User: A tyrosine stands out from a helix at this site on 6,7-dimethyl-8-ribityllumazine synthase, a riboflavin pathway enzyme from Gammaproteobacteria. What suits a minibinder here?

The target is: MNNSPEFHLDGKKLTGKKILLVTTAWNKDFLSPAVDAIQKECETFEVSCEVVFCPGSLEIPATILRKMTDDFDGVLALGLVIKGDTPHFKLVSNQTYASLADIATSNYETPLINGILTVDNKVQAQDRISQKKLNKGKEFALSLFHMICS

The 78-residue starting binder is: PNTEELLKELVAKFDQAVEDFRAQPKTKATLDGALSTVKTELLKYAGMAQDLPGFDDFLQAAQFQFVKHIVTLRKLYN

In silico complex, binder last:
Amino acid sequence: MNNSPEFHLDGKKLTGKKILLVTTAWNKDFLSPAVDAIQKECETFEVSCEVVFCPGSLEIPATILRKMTDDFDGVLALGLVIKGDTPHFKLVSNQTYASLADIATSNYETPLINGILTVDNKVQAQDRISQKKLNKGKEFALSLFHMICS
Amino acid sequence: PNTEELLKELVAKFDQAVEDFRAQPKTKATLDGALSTVKTELLKYAGMAQDLPGFDDFLQAAQFQFVKHIVTLRKLYN
Repeated sequence: MNNSPEFHLDGKKLTGKKILLVTTAWNKDFLSPAVDAIQKECETFEVSCEVVFCPGSLEIPATILRKMTDDFDGVLALGLVIKGDTPHFKLVSNQTYASLADIATSNYETPLINGILTVDNKVQAQDRISQKKLNKGKEFALSLFHMICS
Repeated sequence: PNTEELLKELVAKFDQAVEDFRAQPKTKATLDGALSTVKTELLKYAGMAQDLPGFDDFLQAAQFQFVKHIVTLRKLYN
């Protein structure tokens, strides 16, 4: 099954690399298949993955800043913001995206993938996250690996 | 415009920022200016797209292109 049609990765460049995955306790049950998919891709490419949990998506940027070190070759933010379920959906998503963009354009040069899923409802969330459907966790991991090898 | 058209416009803005930086002296100030331009265009277009059908797909594609162009700018500087 091919879930990464645009990526041709040189596994030799990935062996021994390290990534930081920052994800949330909020919506953890929804996000768990994506976390599993990310960890599976890391195992396949012999990339070590440190997983850190913070309360919600708004806390991801600050958590990245507190946890990132020069040891990490890539950073992945994984969160879920559901329009009908998350109070102040636009505020949460806009603030989080702006903060992550600030980190990405700062003196911190490590590639950062914004994997915050902004969806209309829980069905859409499951469709994006399910390893049997869009499997966005795998897509985010492979995108980060691509940027690490660039 | 729809999100596919907005994405094409955004990527063109990213491409232009990289080409403009290629033509400039490579200093911290010109790098920071190019990075700021790419960030500003991302956030502007995200705002334009946020109420349109396909916003989630737009944002994912835009974020990928954003990171790609940032990596390119930093390589040109270093």

Advisor: We can compare each mutant with the template, meaning the best design so far. Every structure and verdict reflects how a prediction model sees the interface, and none is a laboratory measurement.

User: What does the replacement Q50E do?

Advisor: Gln50, in a binder loop, lies against target Lys90 and hydrogen-bonds to Asn94. With glutamate the modelled interface improves, and this mutant becomes the template. Glu50 keeps both contacts and adds a salt bridge to Lys90, so charge pairing probably explains the gain.

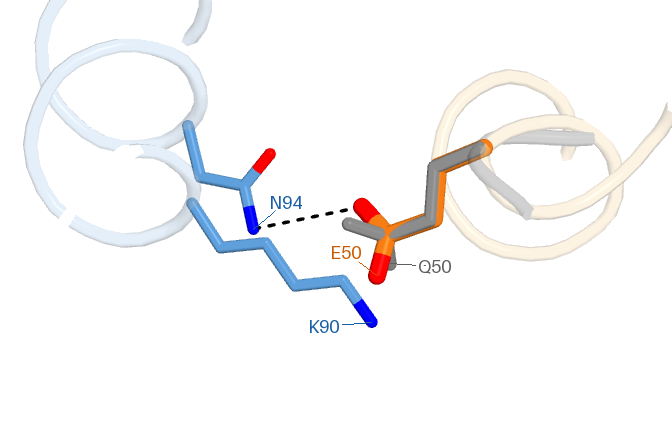
Q50E beside target Lys90 and Asn94, with the old side chain gray, the new one orange and target residues blue. The close-ups each come from a single predicted structure, whose polar contacts are dashed; some don't hold up in repeat predictions, and the text doesn't count them.

User: And V67Y?

Advisor: Val67, on the binder's third helix, touches target Ile113 and Met147. The mutant is expected to be a far weaker binder, so valine stays. Tyrosine reaches target Ala104, Leu112, Ile113 and Asn114 but leaves Met147, and binder Glu50, Gln63 and Ile70 lose contacts. The ring is probably too bulky for the helix to seat properly.

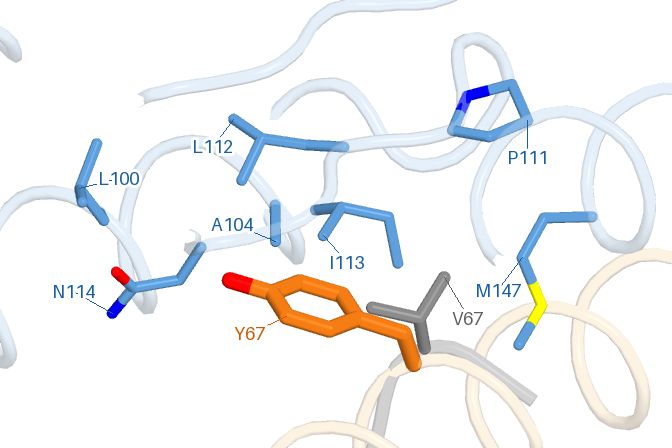
V67Y among target residues including Ala104, Leu112, Ile113, Asn114 and Met147.

User: How does Q60I fare?

Advisor: Gln60, on the same helix, rests against target Lys136 and Phe140. Isoleucine is superior by the score and is carried forward. It has the same partners, so the contacts alone don't explain the gain; a shorter side chain may fit them better.

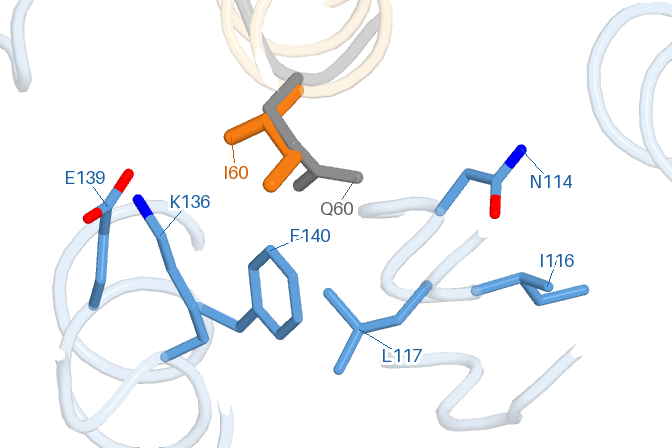
Q60I with nearby target residues, including Lys136 and Phe140.

User: What about Q63D?

Advisor: Binder Gln63, also on the third helix, meets Asn114 in a target strand. This mutant is expected to be a stronger binder and becomes the template. Asp63 keeps that contact and hydrogen-bonds to the Asn114 backbone, while binder Leu59 picks up target Thr118. The new bond plausibly anchors the helix to the strand.

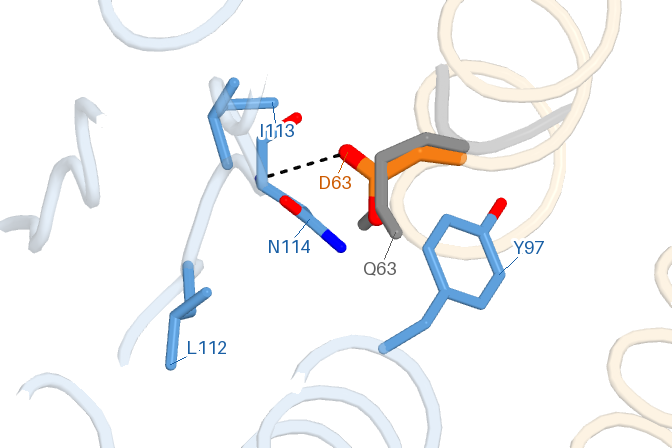
Q63D beside target Tyr97, Leu112, Ile113 and Asn114.

User: What happens with R74K?

Advisor: Arg74, late in the third helix, touches target loop residues Tyr108 and Glu109 and hydrogen-bonds to the latter's backbone. The modelled interface holds steady, and the template keeps arginine. Lysine, also long and positive, reproduces those contacts.

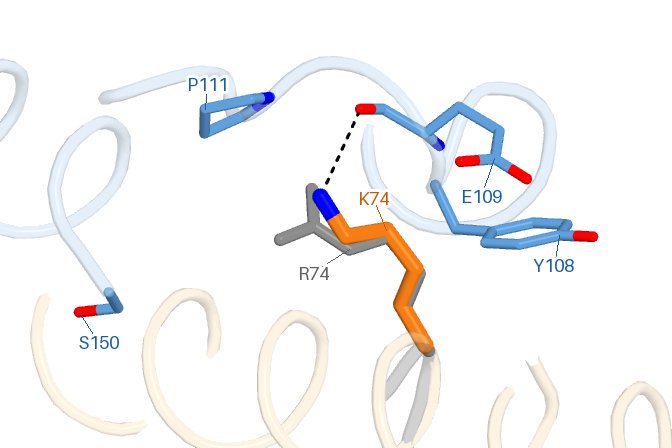
R74K near target Tyr108, Glu109, Pro111 and Ser150.

User: And D63H?

Advisor: Binder Asp63 sits against target Asn114, bonded to its backbone. The mutant is about level by the score, so aspartate remains. Histidine bonds to the backbones of target Leu112 and Asn114 and touches Tyr97 and Ile113, though binder Val67 loses Ile113. Since aspartate and histidine share the Asn114 bond, it may matter more than negative charge.

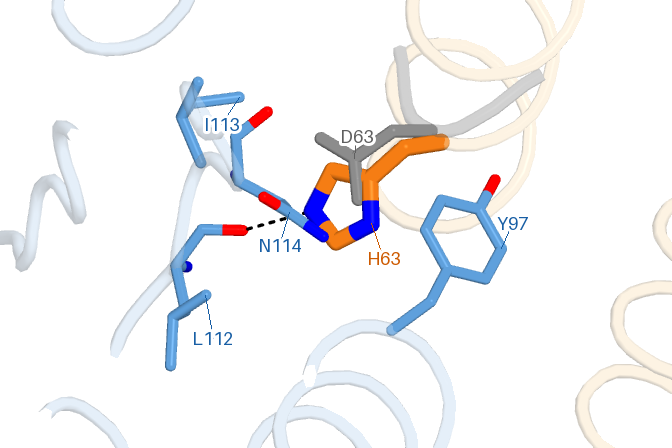
D63H beside target Tyr97, Leu112, Ile113 and Asn114.

User: What comes of R74A?

Advisor: This removes the binder arginine that contacts target Tyr108 and Glu109. Predicted binding is about the same, and the template stands. Alanine retains only Tyr108, and binder Asn78 loses its bond to Glu109, while binder Lys75 gains one to the target's Ser150 backbone. The Glu109 contacts appear dispensable.

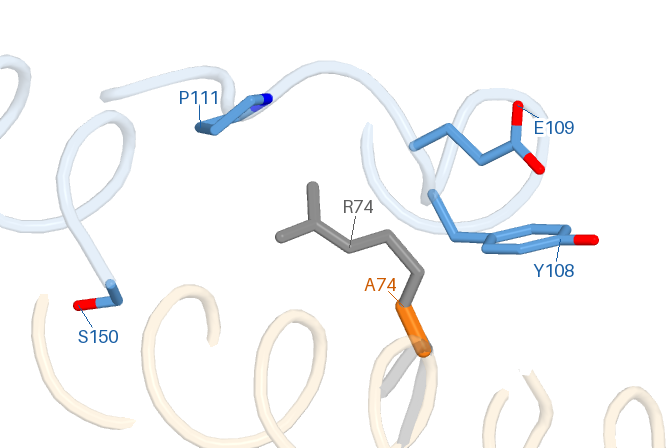
R74A near target Tyr108, Glu109, Pro111 and Ser150.

User: How about Q16K?

Advisor: Gln16, on the binder's first helix, has no consistent partner on the target. The modelled interface is essentially unchanged, so the replacement is not kept. Lysine finds no partner either, presumably being too distant.

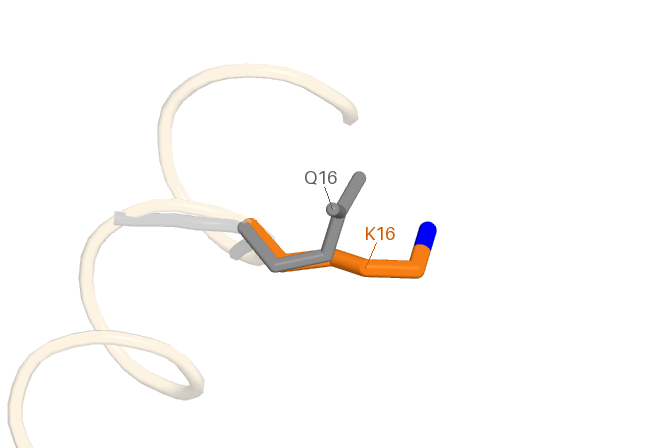
Q16K, with no target residue close enough to draw.

User: What does F66E do?

Advisor: Phe66, on the third helix, covers Ala101, Ala104 and Thr105 of a target helix. The modelled interface deteriorates sharply, and phenylalanine stays. Glutamate makes no lasting contact, and binder Leu35, Phe55 and Leu59 lose interactions too. These small target side chains likely form a surface that suits a nonpolar ring and cannot compensate a buried charge.

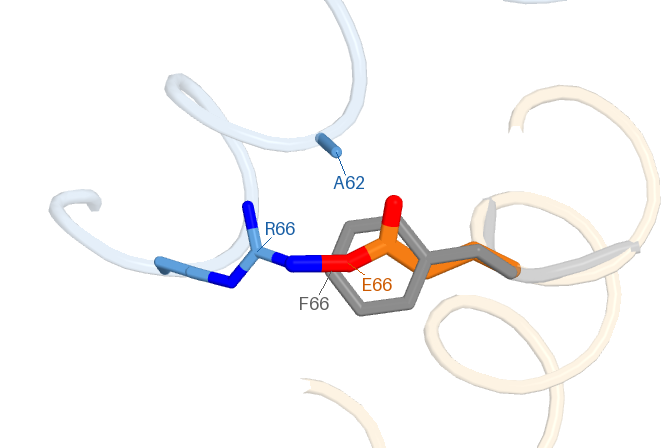
F66E, with the old binder laid onto the new pose and target Ala62 and Arg66 drawn.

User: And L7F?

Advisor: Binder Leu7, in the first helix, doesn't reliably touch the target. The mutant is neither superior nor inferior by the score and is set aside. The larger ring also fails to engage the target.

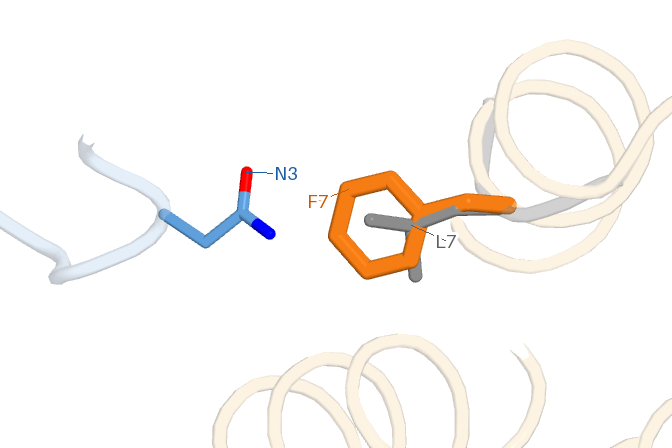
L7F near target Asn3.

User: How does L59M compare?

Advisor: Leu59, on the third helix, lies against target Tyr97 and Thr118, and its backbone hydrogen-bonds to that tyrosine. Expected binding is similar, so leucine is retained. Methionine keeps only the packing against Tyr97. Binder Leu42, Leu43 and Ala46 leave that ring, but binder Phe55 meets it, and Glu50 makes polar contacts with target Lys90 and Asn94. The gains and losses may cancel.

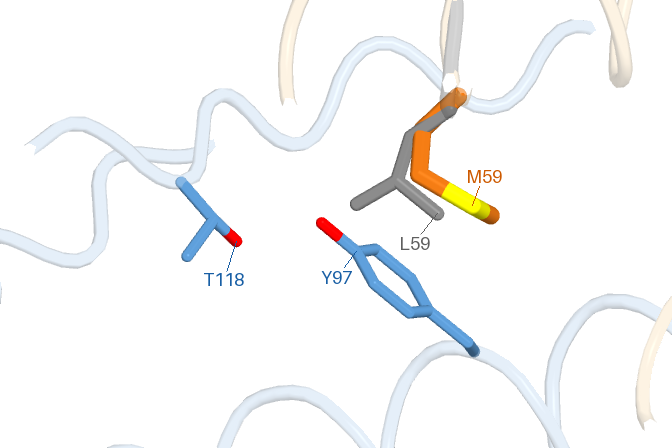
L59M beside target Tyr97 and Thr118.

User: What about E4R?

Advisor: Glu4, on the binder's first helix, touches target Met1. Reversing the charge leaves the design comparable by the score, and glutamate stays. Arginine also touches Met1, suggesting that this contact is indifferent to charge.

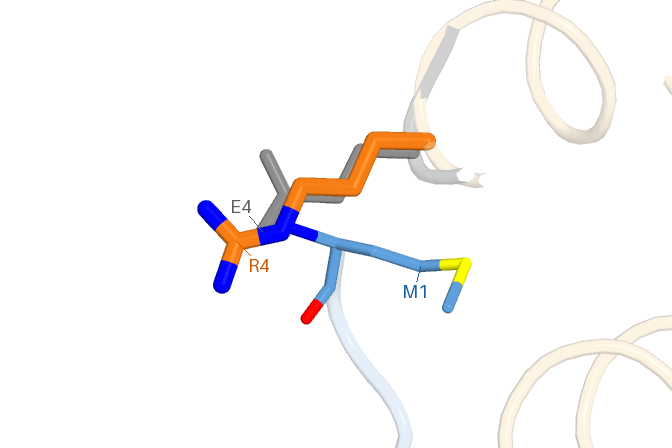
E4R beside target Met1.

User: What happens with V67A?

Advisor: In the current template, binder Val67 nestles among target Pro111, Ile113 and Met147. The mutant is inferior by the score and is dropped. Alanine reaches only Met147. Binder Lys28 and Asp63 gain contacts, but Leu31 and Leu35 lose target Tyr108, and Glu50 loses target Lys90. Taken with the tyrosine result, this suggests a nonpolar pocket that alanine underfills and tyrosine overfills.

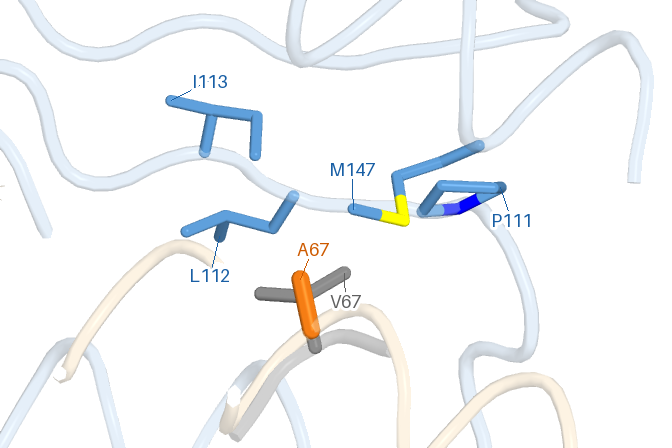
V67A among target Pro111, Leu112, Ile113 and Met147.

User: And A46I?

Advisor: Ala46, on the binder's second helix, touches target Tyr97. The modelled interface is no better or worse, so alanine remains. Isoleucine meets the same ring, and binder Glu50 gains a bond to target Asn94. However, binder Leu42 loses Tyr97, Leu59 its bond to that residue, and Asp57 its salt bridge to target Arg128. The extra bulk seems merely to redistribute contacts.

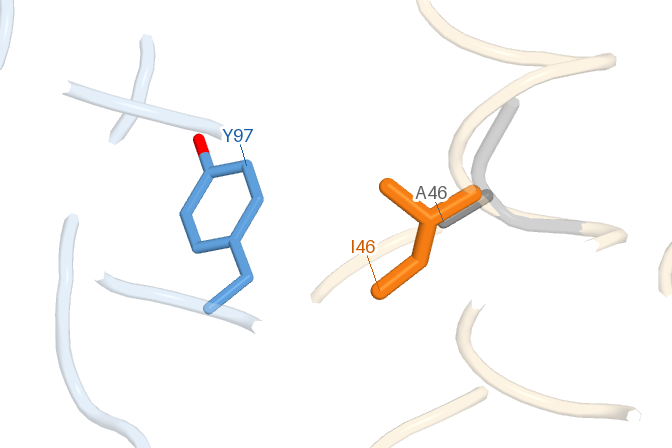
A46I beside target Tyr97.

User: How does R74N fare?

Advisor: Binder Arg74 again starts against target Tyr108 and Glu109, bonded to the latter's backbone. The mutant is expected to bind about as well and is not adopted. Asparagine touches both without the bond, while a few contacts shift elsewhere. Like lysine and alanine, it points to a tolerant position.

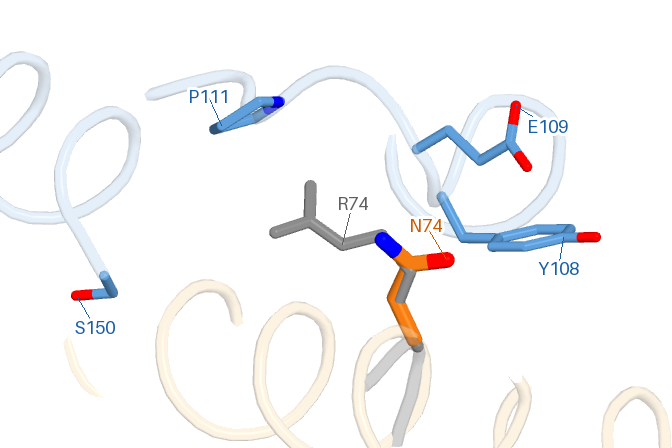
R74N near target Tyr108, Glu109, Pro111 and Ser150.

User: What does I60N do?

Advisor: Binder Ile60 leans on target Lys136 and Phe140. The two designs are roughly tied by the score, so isoleucine stays. Asparagine keeps Phe140, loses Lys136 and hydrogen-bonds to the target's Ile116 backbone. A nonpolar side chain therefore seems unnecessary here. Both residues are shorter than the original glutamine, which may be what counts.

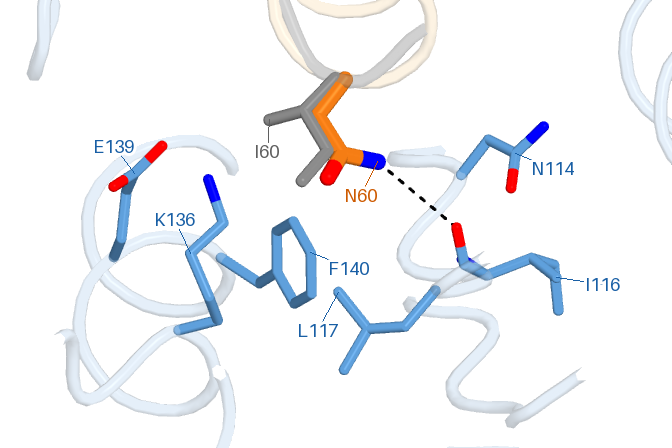
I60N with target residues including Ile116, Lys136 and Phe140.

User: Which design is best overall?

Advisor: The template carrying Q50E, Q60I and Q63D is expected to be a far stronger binder than the start, and its interface is predicted with confidence.

Its sequence is: PNTEELLKELVAKFDQAVEDFRAQPKTKATLDGALSTVKTELLKYAGMAEDLPGFDDFLIAADFQFVKHIVTLRKLYN

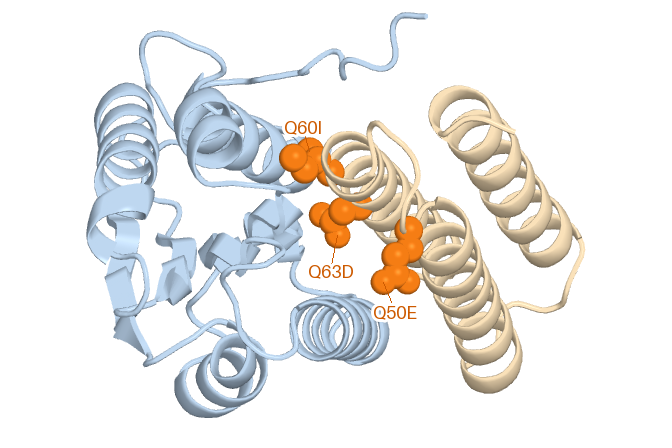
The final complex, with the target pale blue, the binder pale orange and the Q50E, Q60I and Q63D side chains as orange spheres.

User: So what does this target want from a binder?

Advisor: The predictions favor a nonpolar core on the binder's third helix, with Phe66 over target Ala101, Ala104 and Thr105, and a valine-sized residue at 67 against target Pro111, Ile113 and Met147. Binder Phe64 and Ile70 extend that surface, though neither is varied here, and binder Leu42, Leu43, Ala46 and Leu59 surround the target's Tyr97.

Around the core, they favor aspartate or histidine at 63, bonded to the target's Asn114 backbone, and isoleucine or asparagine at 60, against target Phe140. Glutamate is preferred over glutamine at 50, near target Lys90, although its salt bridge comes and goes between models and is absent from the final one.

They disfavor swapping the ring at 66 for an acidic side chain, and making 67 much larger or smaller. The replacements tried at binder positions 4, 7, 16, 46, 59 and 74 make little predicted difference.